User: My target is a thioredoxin domain-containing protein from a flowering plant (Mesangiospermae), possibly just one domain of it.

Target sequence: MEDQELQKNSRVVKVDSEESWNFYVSQAKNQGCPIVAHFTALWCVPSVFMNSFFEDLASIYKDALFVIVDVDEVKELARRLEVKAMPTFLFLKDGNTMDKLVGANPDEIKKRVEGFVQSSRVVHVT

Starting minibinder: RKISREEFKEILLELFKEFEKKHGKFVFKWDDDDDDEEKKEYNREMNDEFWALLEKRIAEKNQ

Backbone model:
Amino acid sequence: MEDQELQKNSRVVKVDSEESWNFYVSQAKNQGCPIVAHFTALWCVPSVFMNSFFEDLASIYKDALFVIVDVDEVKELARRLEVKAMPTFLFLKDGNTMDKLVGANPDEIKKRVEGFVQSSRVVHVT
Amino acid sequence: RKISREEFKEILLELFKEFEKKHGKFVFKWDDDDDDEEKKEYNREMNDEFWALLEKRIAEKNQ
């Protein structure tokens, strides 16, 4: 019986408007949750394949919010955040961009995510 | 035979490294200027090269 659809419970959230971006940024800030954002485009084949690695990271680092943004769907957001190449990864905490990684390098994104999430845990709330 | 998900990711990792070595930082150019034909041609050429190498690496794994 082949009723299994490849509809995994993805932990990557799609941002389809500037309004939804603002919602997720605000929600993450209220929860003290860091954000990792993948800016991609459907015509950029290597960026699309980077999603496989991005999904894996999201499944591992459950204390960060992973979002994906199609730059052609939300052009003004991408321009305002100065996204000029694909793929681009932004790292946000408390509504602020803390780091930016440009380029299709799975090992580099893995290292940056690990370091970013760990540093976010070390910040003392007490 | 079927290439496993892990084998496919290994191919992708090697391909990304090869592109970075050959081209420097592996990026595709974007801005909201839809009329920039040089940018579009660059991106198309990079996509075509990536696809060609990916197909080659998949074929080598199936031998």

Where does the binder sit?

Reply: It covers a largely hydrophobic target surface that includes Trp43, Val45, Pro46, Phe49 and Phe53. Both binder helices lie on this surface, while the loop between them forms backbone hydrogen bonds with target Lys84, Met86 and Ala104. All structures and binding outcomes here are predictions from modelled interfaces, not measurements. Each variant is compared with the template, the best design so far.

User: What happens with binder Leu12 to Arg and Leu13 to Phe?

Reply: The pair is expected to reduce affinity sharply. In the first helix, both leucines touch target Phe53, with Leu12 also reaching target Phe49 and Leu13 target Pro106. The variant has no reliable pose, so buried charge and crowding are only possible explanations.

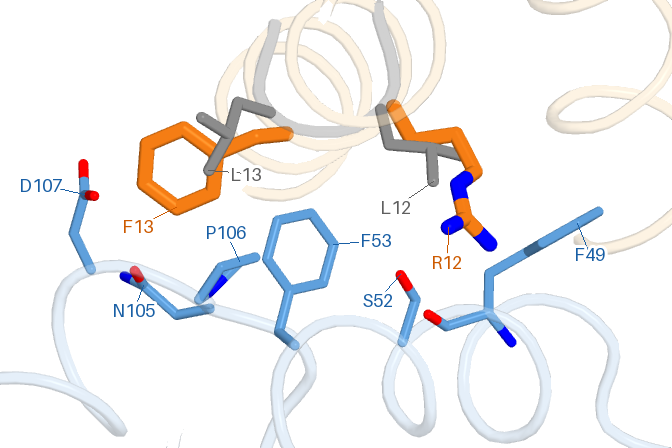
Leu12 to Arg and Leu13 to Phe, laid onto the earlier pose, with old side chains gray, new ones orange and target residues, including Phe49, Phe53 and Pro106, blue. Only one of the repeated predictions is pictured each time, with dashes for its possible hydrogen bonds; the description keeps to bonds found in a majority of the models.

User: And Trp30 to Val with Asn43 to Leu?

Reply: The predicted effect is negative. Loop residue Trp30 lies against target Trp43, Val71 and Met86, among others, and hydrogen-bonds to target Asp72. Binder Asn43, in the second helix, also meets target Trp43. Valine may cover too little surface, but the new placement is uncertain.

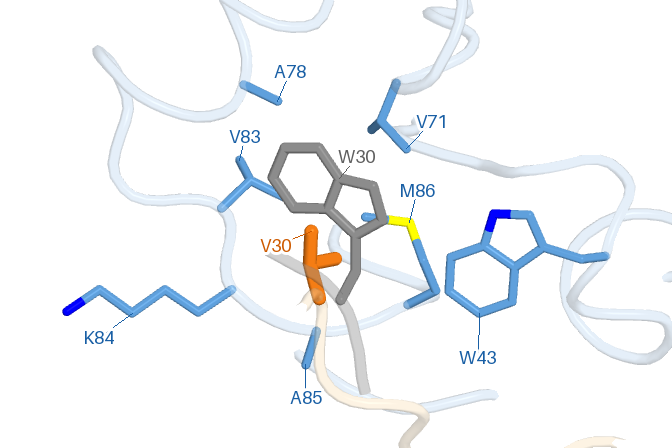
Trp30 to Val beside target Trp43, Val71 and Met86.

User: What about Lys9 to Gln, Lys25 to Arg, Phe26 to Lys and Leu54 to Asn?

Reply: This variant is predicted to bind far more weakly. Lys9 originally forms a salt bridge with target Asp56, Lys25 is peripheral, Phe26 covers target Pro46 and Ala104, and Leu54 meets target Phe49. No dependable pose emerges, though losing a charge pair along with hydrophobic cover could be costly.

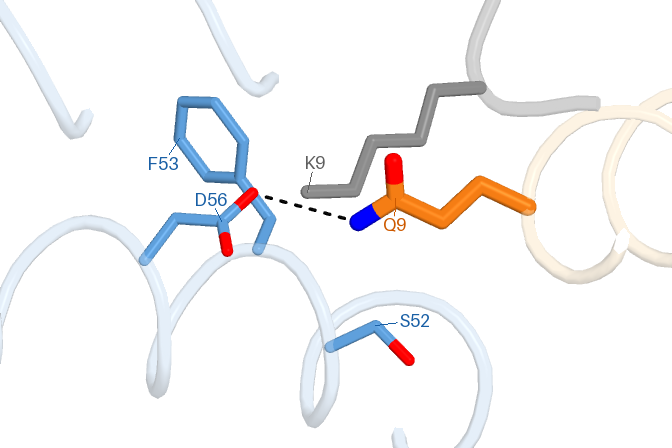
Lys9 to Gln near target Ser52, Phe53 and Asp56.

User: How about Glu20 to His and Asp32 to Phe?

Reply: Predicted affinity is essentially unchanged. His20 replaces a hydrogen bond to target Asn105 with packing there and on Ala104. Phe32 rests on target Arg79, which the aspartate only grazes. These exchanges may offset each other, and the template stays.

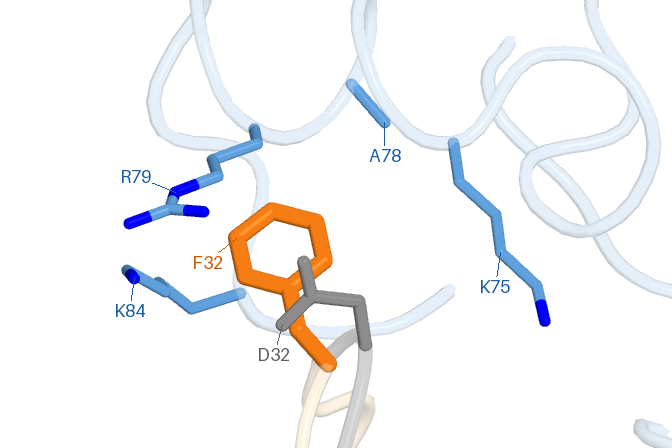
Asp32 to Phe near target Lys75 and Arg79.

User: Phe8 to Val, Lys25 to Ile, Trp30 to Arg and Phe50 to Leu?

Reply: The modelled interaction gets weaker. The mutations remove Trp30's broad ring, Phe8's ring on target Phe49, and Phe50's on target Val45, Pro46 and Phe49. Reduced nonpolar contact is plausible, but there is no trustworthy pose to confirm it.

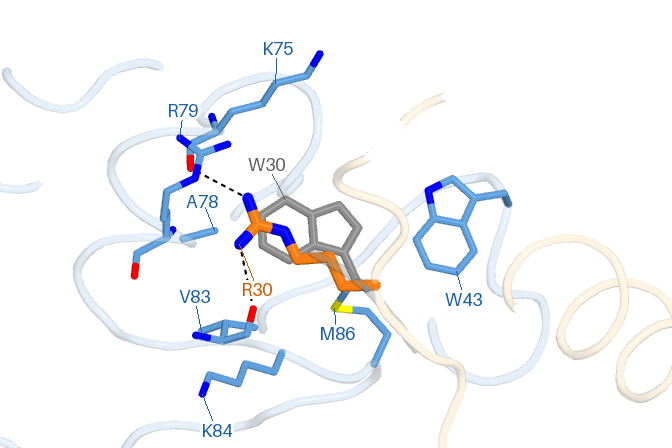
Trp30 to Arg among target Trp43, Lys75 and Met86.

User: What do Phe26 to Leu and Lys29 to Pro do?

Reply: They are expected to enhance affinity, and both enter the template. Leu26 preserves the packing on target Pro46 and Ala104 and the backbone bond to the latter. Pro29, like the lysine, only skims the target, while binder Phe28 gains packing against target Met86. Proline may stiffen the loop helpfully, although neither mutation is tested alone.

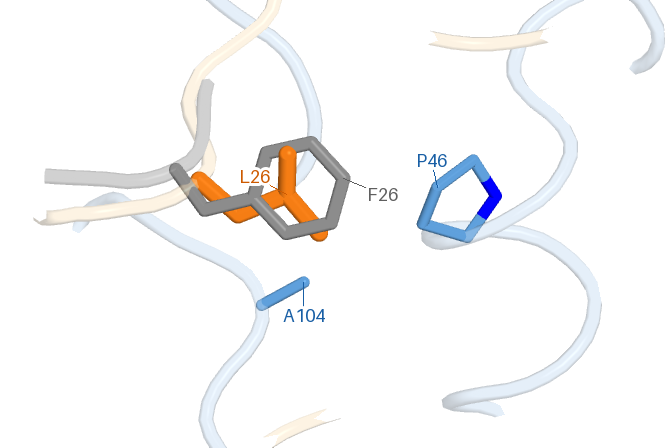
Phe26 to Leu against target Pro46 and Ala104.

User: And Phe28 to Leu with Trp30 to Leu?

Reply: The modelled interface deteriorates. Backbone bonds to target Met86 and Lys84 survive, but Leu28 loses its packing on Met86. Leu30 settles against Lys84, giving up tryptophan's wide contact and its bond to target Asp72. Binder Asn43 also leaves target Trp43.

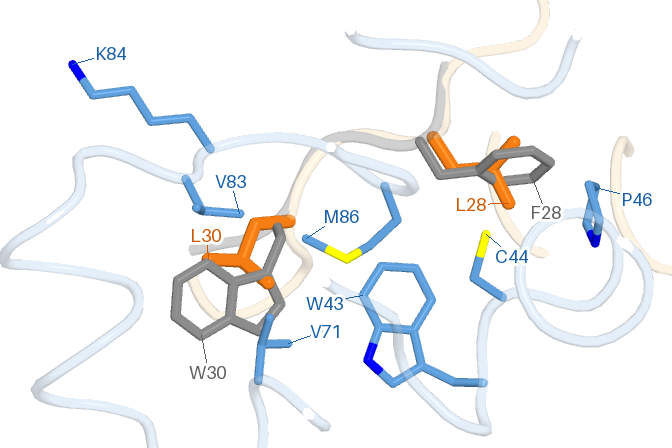
Phe28 to Leu and Trp30 to Leu near target Trp43, Lys84 and Met86.

User: Suppose Phe28 to Leu and Trp30 to Leu come with Asp34 to Gly and Asn62 to Leu?

Reply: Now the modelled interface improves, and this variant becomes the template. The backbone bonds again hold, and Leu30 reaches target Trp43 as well as Lys84. The previous variant shows that the added pair makes the difference, yet neither position steadily touches the target, before or after. Glycine might ease the loop's shape, but contacts do not explain the gain.

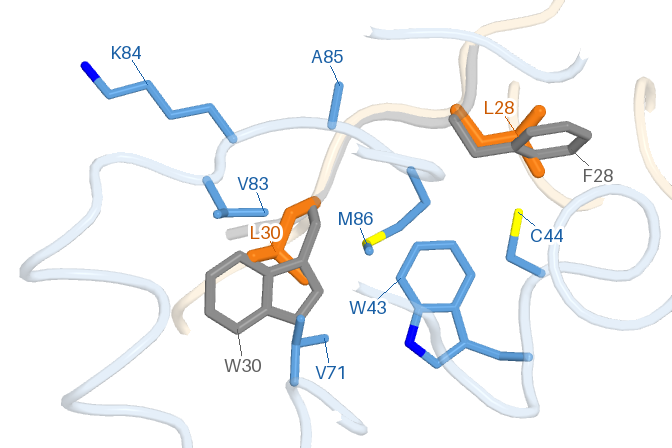
Phe28 to Leu and Trp30 to Leu beside target Trp43, Cys44 and Lys84.

User: What about Phe50 to Leu and Leu54 to Val?

Reply: The predicted effect is neutral, so neither is kept. In the second helix, Leu50 retains target Val45 and Pro46 but loses Phe49, which Val54 still touches. Binder Phe16 shifts from target Pro46 and Phe53 to Phe49, perhaps compensating.

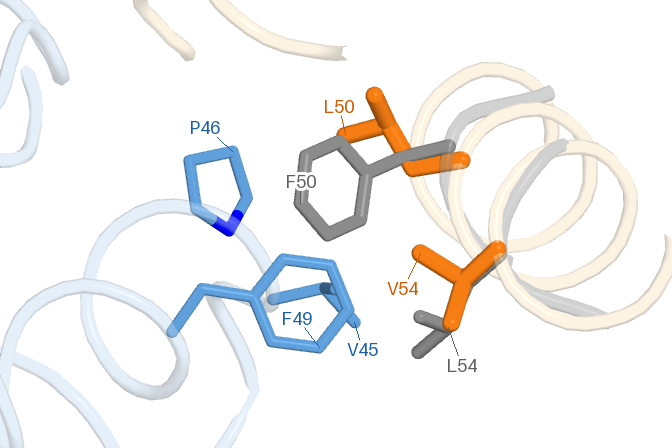
Phe50 to Leu and Leu54 to Val over target Val45, Pro46 and Phe49.

User: Glu20 to Asp and Phe50 to Glu?

Reply: These are expected to reduce affinity greatly. The variant cannot be placed reliably. Glutamate would bring charge to the nonpolar patch around target Val45, and the shorter aspartate might fall short of target Asn105.

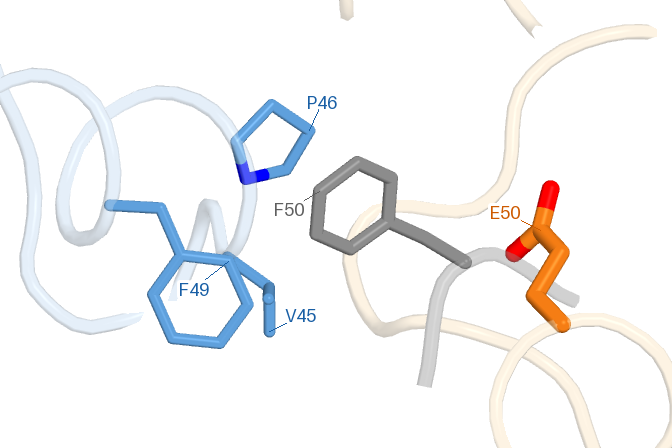
Phe50 to Glu by target Val45, Pro46 and Phe49.

User: How do Arg5 to Pro, Leu28 to Met, Pro29 to Val and Phe50 to Met fare?

Reply: The modelled interaction gets much weaker. Both methionines keep their predecessors' contacts, position 29 remains marginal, and position 5 has no steady partner either way. Binder Phe8 loses target Phe49, and binder Phe16 trades target Pro46 for Phe49. Those shifts explain little; adding a helix proline while removing the loop's may disturb the backbone.

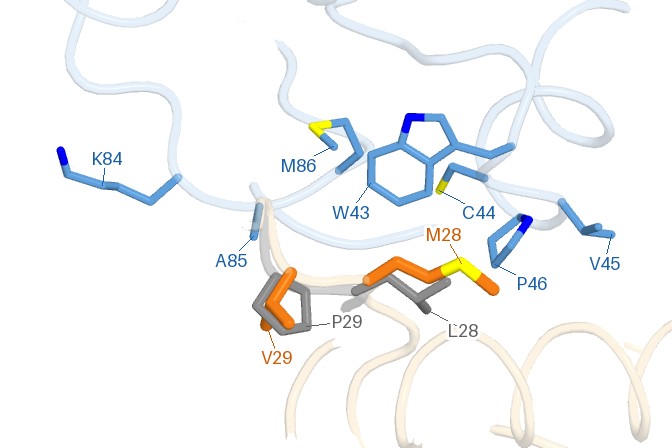
Leu28 to Met and Pro29 to Val near target Trp43, Pro46 and Met86.

User: And Leu28 to Pro with Leu30 to Trp?

Reply: The predicted effect is strongly negative. Trp30 reaches target Val71, Asp72 and Lys75, but the pose shifts and the backbone bonds to target Lys84, Met86 and Ala104 disappear. Proline has no amide hydrogen to donate, which may help unravel that pairing.

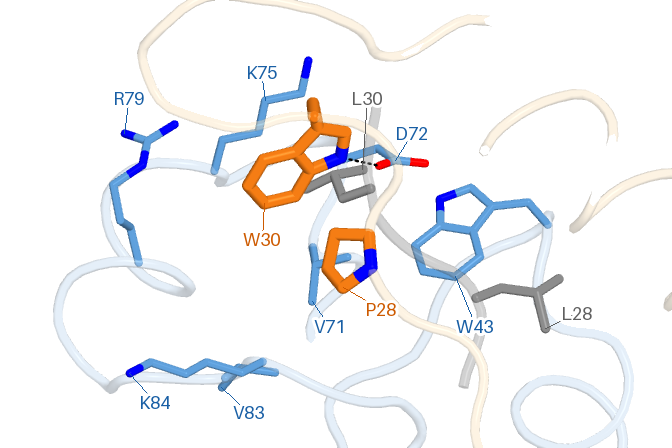
Leu28 to Pro and Leu30 to Trp near target Trp43, Asp72 and Lys84, with the old binder laid onto the new pose.

User: Lys17 to Gly and Leu28 to Val?

Reply: This design is predicted to bind much more weakly. In the template, Lys17 pairs with target Asp107, and Leu28 nestles against target Trp43, Cys44 and Pro46. Glycine could loosen the helix and branched valine could fit poorly, but the new pose is unresolved.

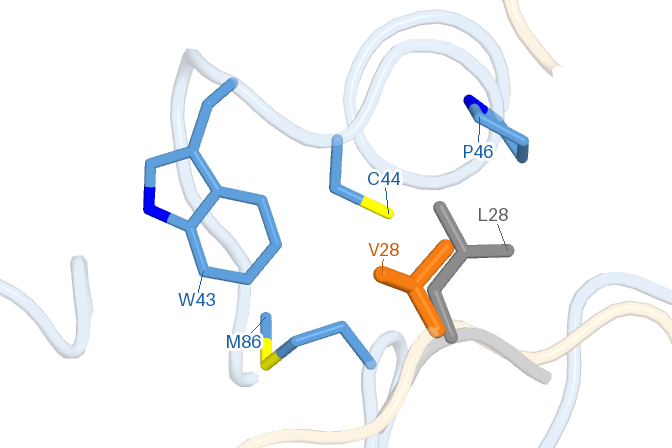
Leu28 to Val beside target Trp43, Cys44 and Pro46.

User: What about Asp33 to Trp and Leu54 to Met?

Reply: Together they are expected to reduce affinity. Trp33 leans on target Arg79, which aspartate only brushes, and Met54 keeps target Phe49. The contacts show no clear cause, though an acid may suit the arginine's surroundings better.

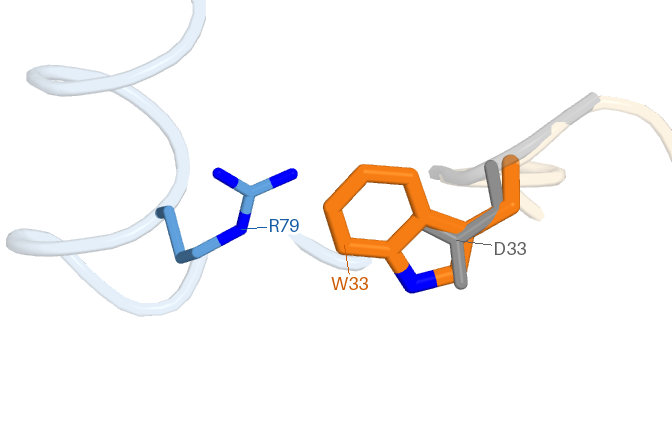
Asp33 to Trp next to target Arg79.

User: Lys9 to Thr, Leu12 to Arg, Val27 to Ala and Asp33 to Thr?

Reply: The modelled interface deteriorates badly. Thr9 touches target Phe53 but lacks the salt bridge to Asp56, Ala27 retreats from target Val102, and Thr33 has no stable partner. Arg12 hydrogen-bonds to target Ser52 and the Phe49 backbone, yet still lies on the aromatic rings. Both variants carrying Arg12 fare poorly, suggesting that charge is unwelcome there.

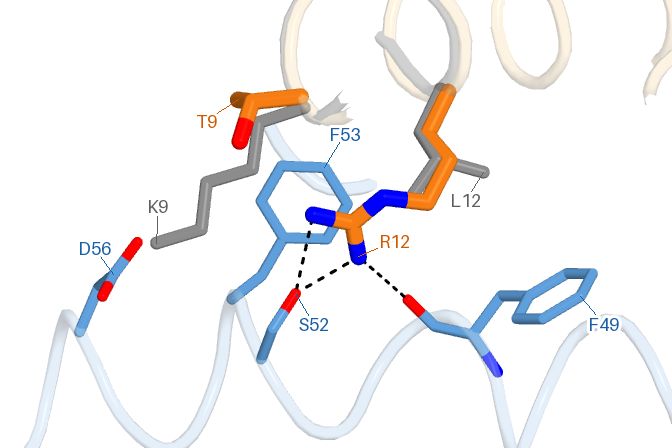
Leu12 to Arg and Lys9 to Thr facing target Phe49, Ser52, Phe53 and Asp56.

User: How about Lys9 to Leu, Leu13 to Ala, Phe16 to Met and Lys25 to Val?

Reply: The predicted effect is large and negative. Leu9 swaps the salt bridge for packing on target Ser52 and Phe53. Ala13 loses target Pro106, Met16 loses target Pro46 and Ala104, and Val25 stays peripheral. The first helix may now cover the site too thinly.

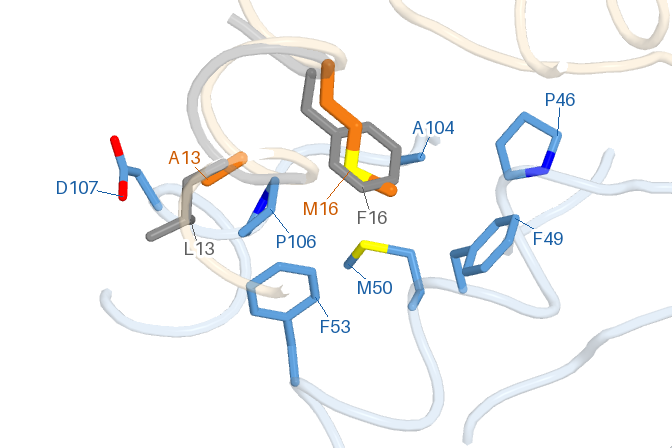
Phe16 to Met and Leu13 to Ala near target Met50, Phe53 and Pro106.

User: And Val27 to Ala with Asp32 to Glu?

Reply: The modelled interaction gets stronger, and both mutations join the template. Glu32 turns a glancing contact with target Arg79 into a hydrogen bond involving backbone. Ala27 largely releases target Val102, which binder Lys25 picks up. The new bond may outweigh the lost packing, including that of binder Leu28 on target Pro46.

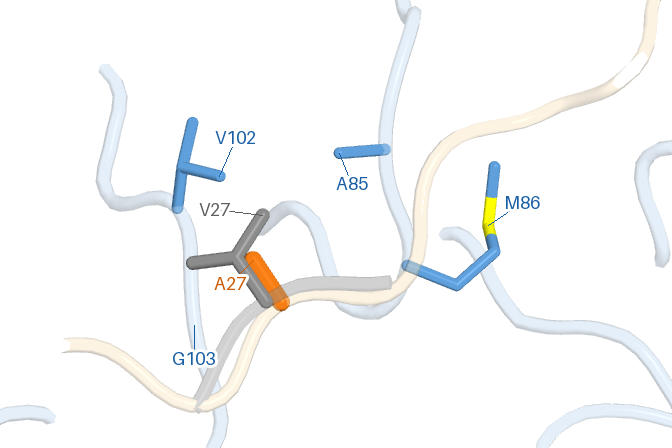
Val27 to Ala beside target Ala85 and Val102.

User: What about Lys9 to Leu, Leu13 to Ala and Phe16 to Met, with Leu54 to Lys?

Reply: This variant is predicted to bind more tightly and becomes the template. Leu9 and Ala13 make the same exchanges as before, but Met16 now keeps target Ala104 alongside Met50 and Pro106. Lys54 still lies against target Phe49, presumably through its hydrocarbon stem, and binder Glu32 gains a salt bridge to target Arg79. Both the template and the accompanying mutation differ from this trio's earlier appearance, so Lys54 alone cannot take the credit.

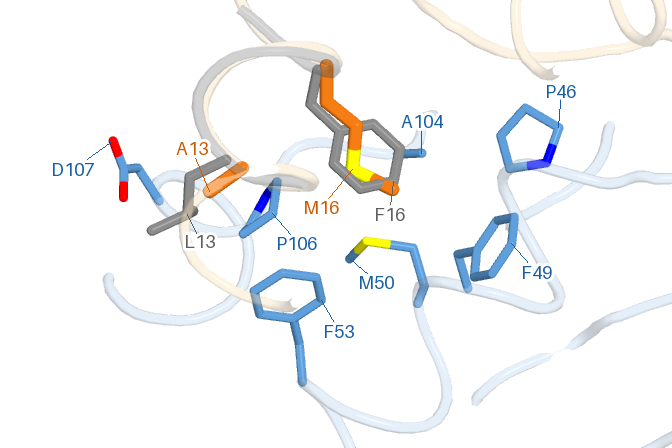
Phe16 to Met and Leu13 to Ala by target Met50, Ala104 and Pro106.

User: Lys17 to Ile, Lys25 to Ala, Asp33 to Asn and Asn47 to Leu?

Reply: They are expected to reduce affinity substantially. The salt bridges from Lys17 to target Asp107 and from Asp33 to target Arg79 vanish, as does Lys25's faint contact. Leu47 touches target Val45 and Val48 but cannot reproduce asparagine's hydrogen bonds to the target backbone at Trp43 and Val45. The combined loss of polar anchors is the likely cost.

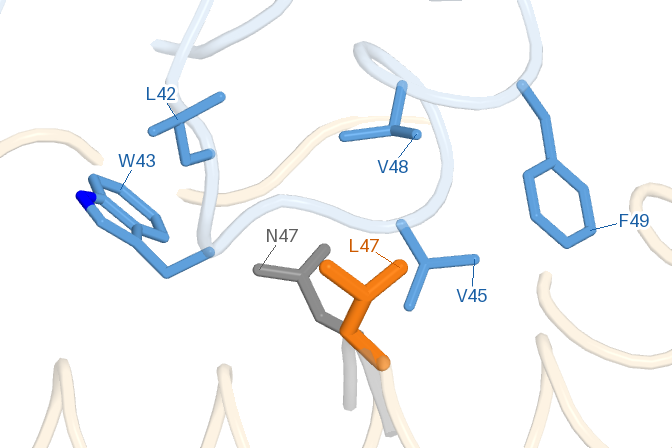
Asn47 to Leu near target Trp43, Val45 and Val48, with the old binder laid onto the new pose.

User: Which design is best overall?

Reply: The template that gains Leu9, Ala13, Met16 and Lys54 is best, and is predicted to bind far more tightly than the start, with a confidently modelled interface. It also inherits Leu26, Ala27, Leu28, Pro29, Leu30, Glu32, Gly34 and Leu62.

Final sequence: RKISREEFLEILAELMKEFEKKHGKLALPLDEDGDDEEKKEYNREMNDEFWALKEKRIAEKLQ

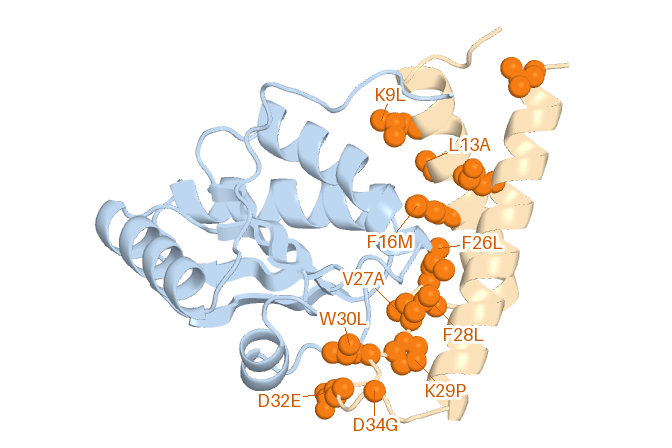
The final complex, with the target pale blue, the binder pale orange and side chains that differ from the start as orange spheres.

User: So what does this target want from a binder?

Reply: The predictions favor a loop whose backbone at positions 26, 28 and 30 pairs with target Ala104, Met86 and Lys84. Leucine serves at each, though at 28 and 30 it is favored only once Gly34 and Leu62 accompany it.

They also favor nonpolar side chains at binder positions 8, 12, 16, 50 and 51, covering the patch around target Val45, Phe49, Met50 and Phe53. At the rim, binder Arg5 and Lys17 meet target Asp56 and Asp107, acids at 32 and 33 meet target Arg79, and binder Glu20 and Asn47 supply hydrogen bonds.

Variants with charge at binder 12 or 50, proline at 5 or 28, or several polar anchors removed are disfavored. Every variant combines mutations, and the same substitutions can appear in both gains and losses, so each preference is best judged alongside its neighbors.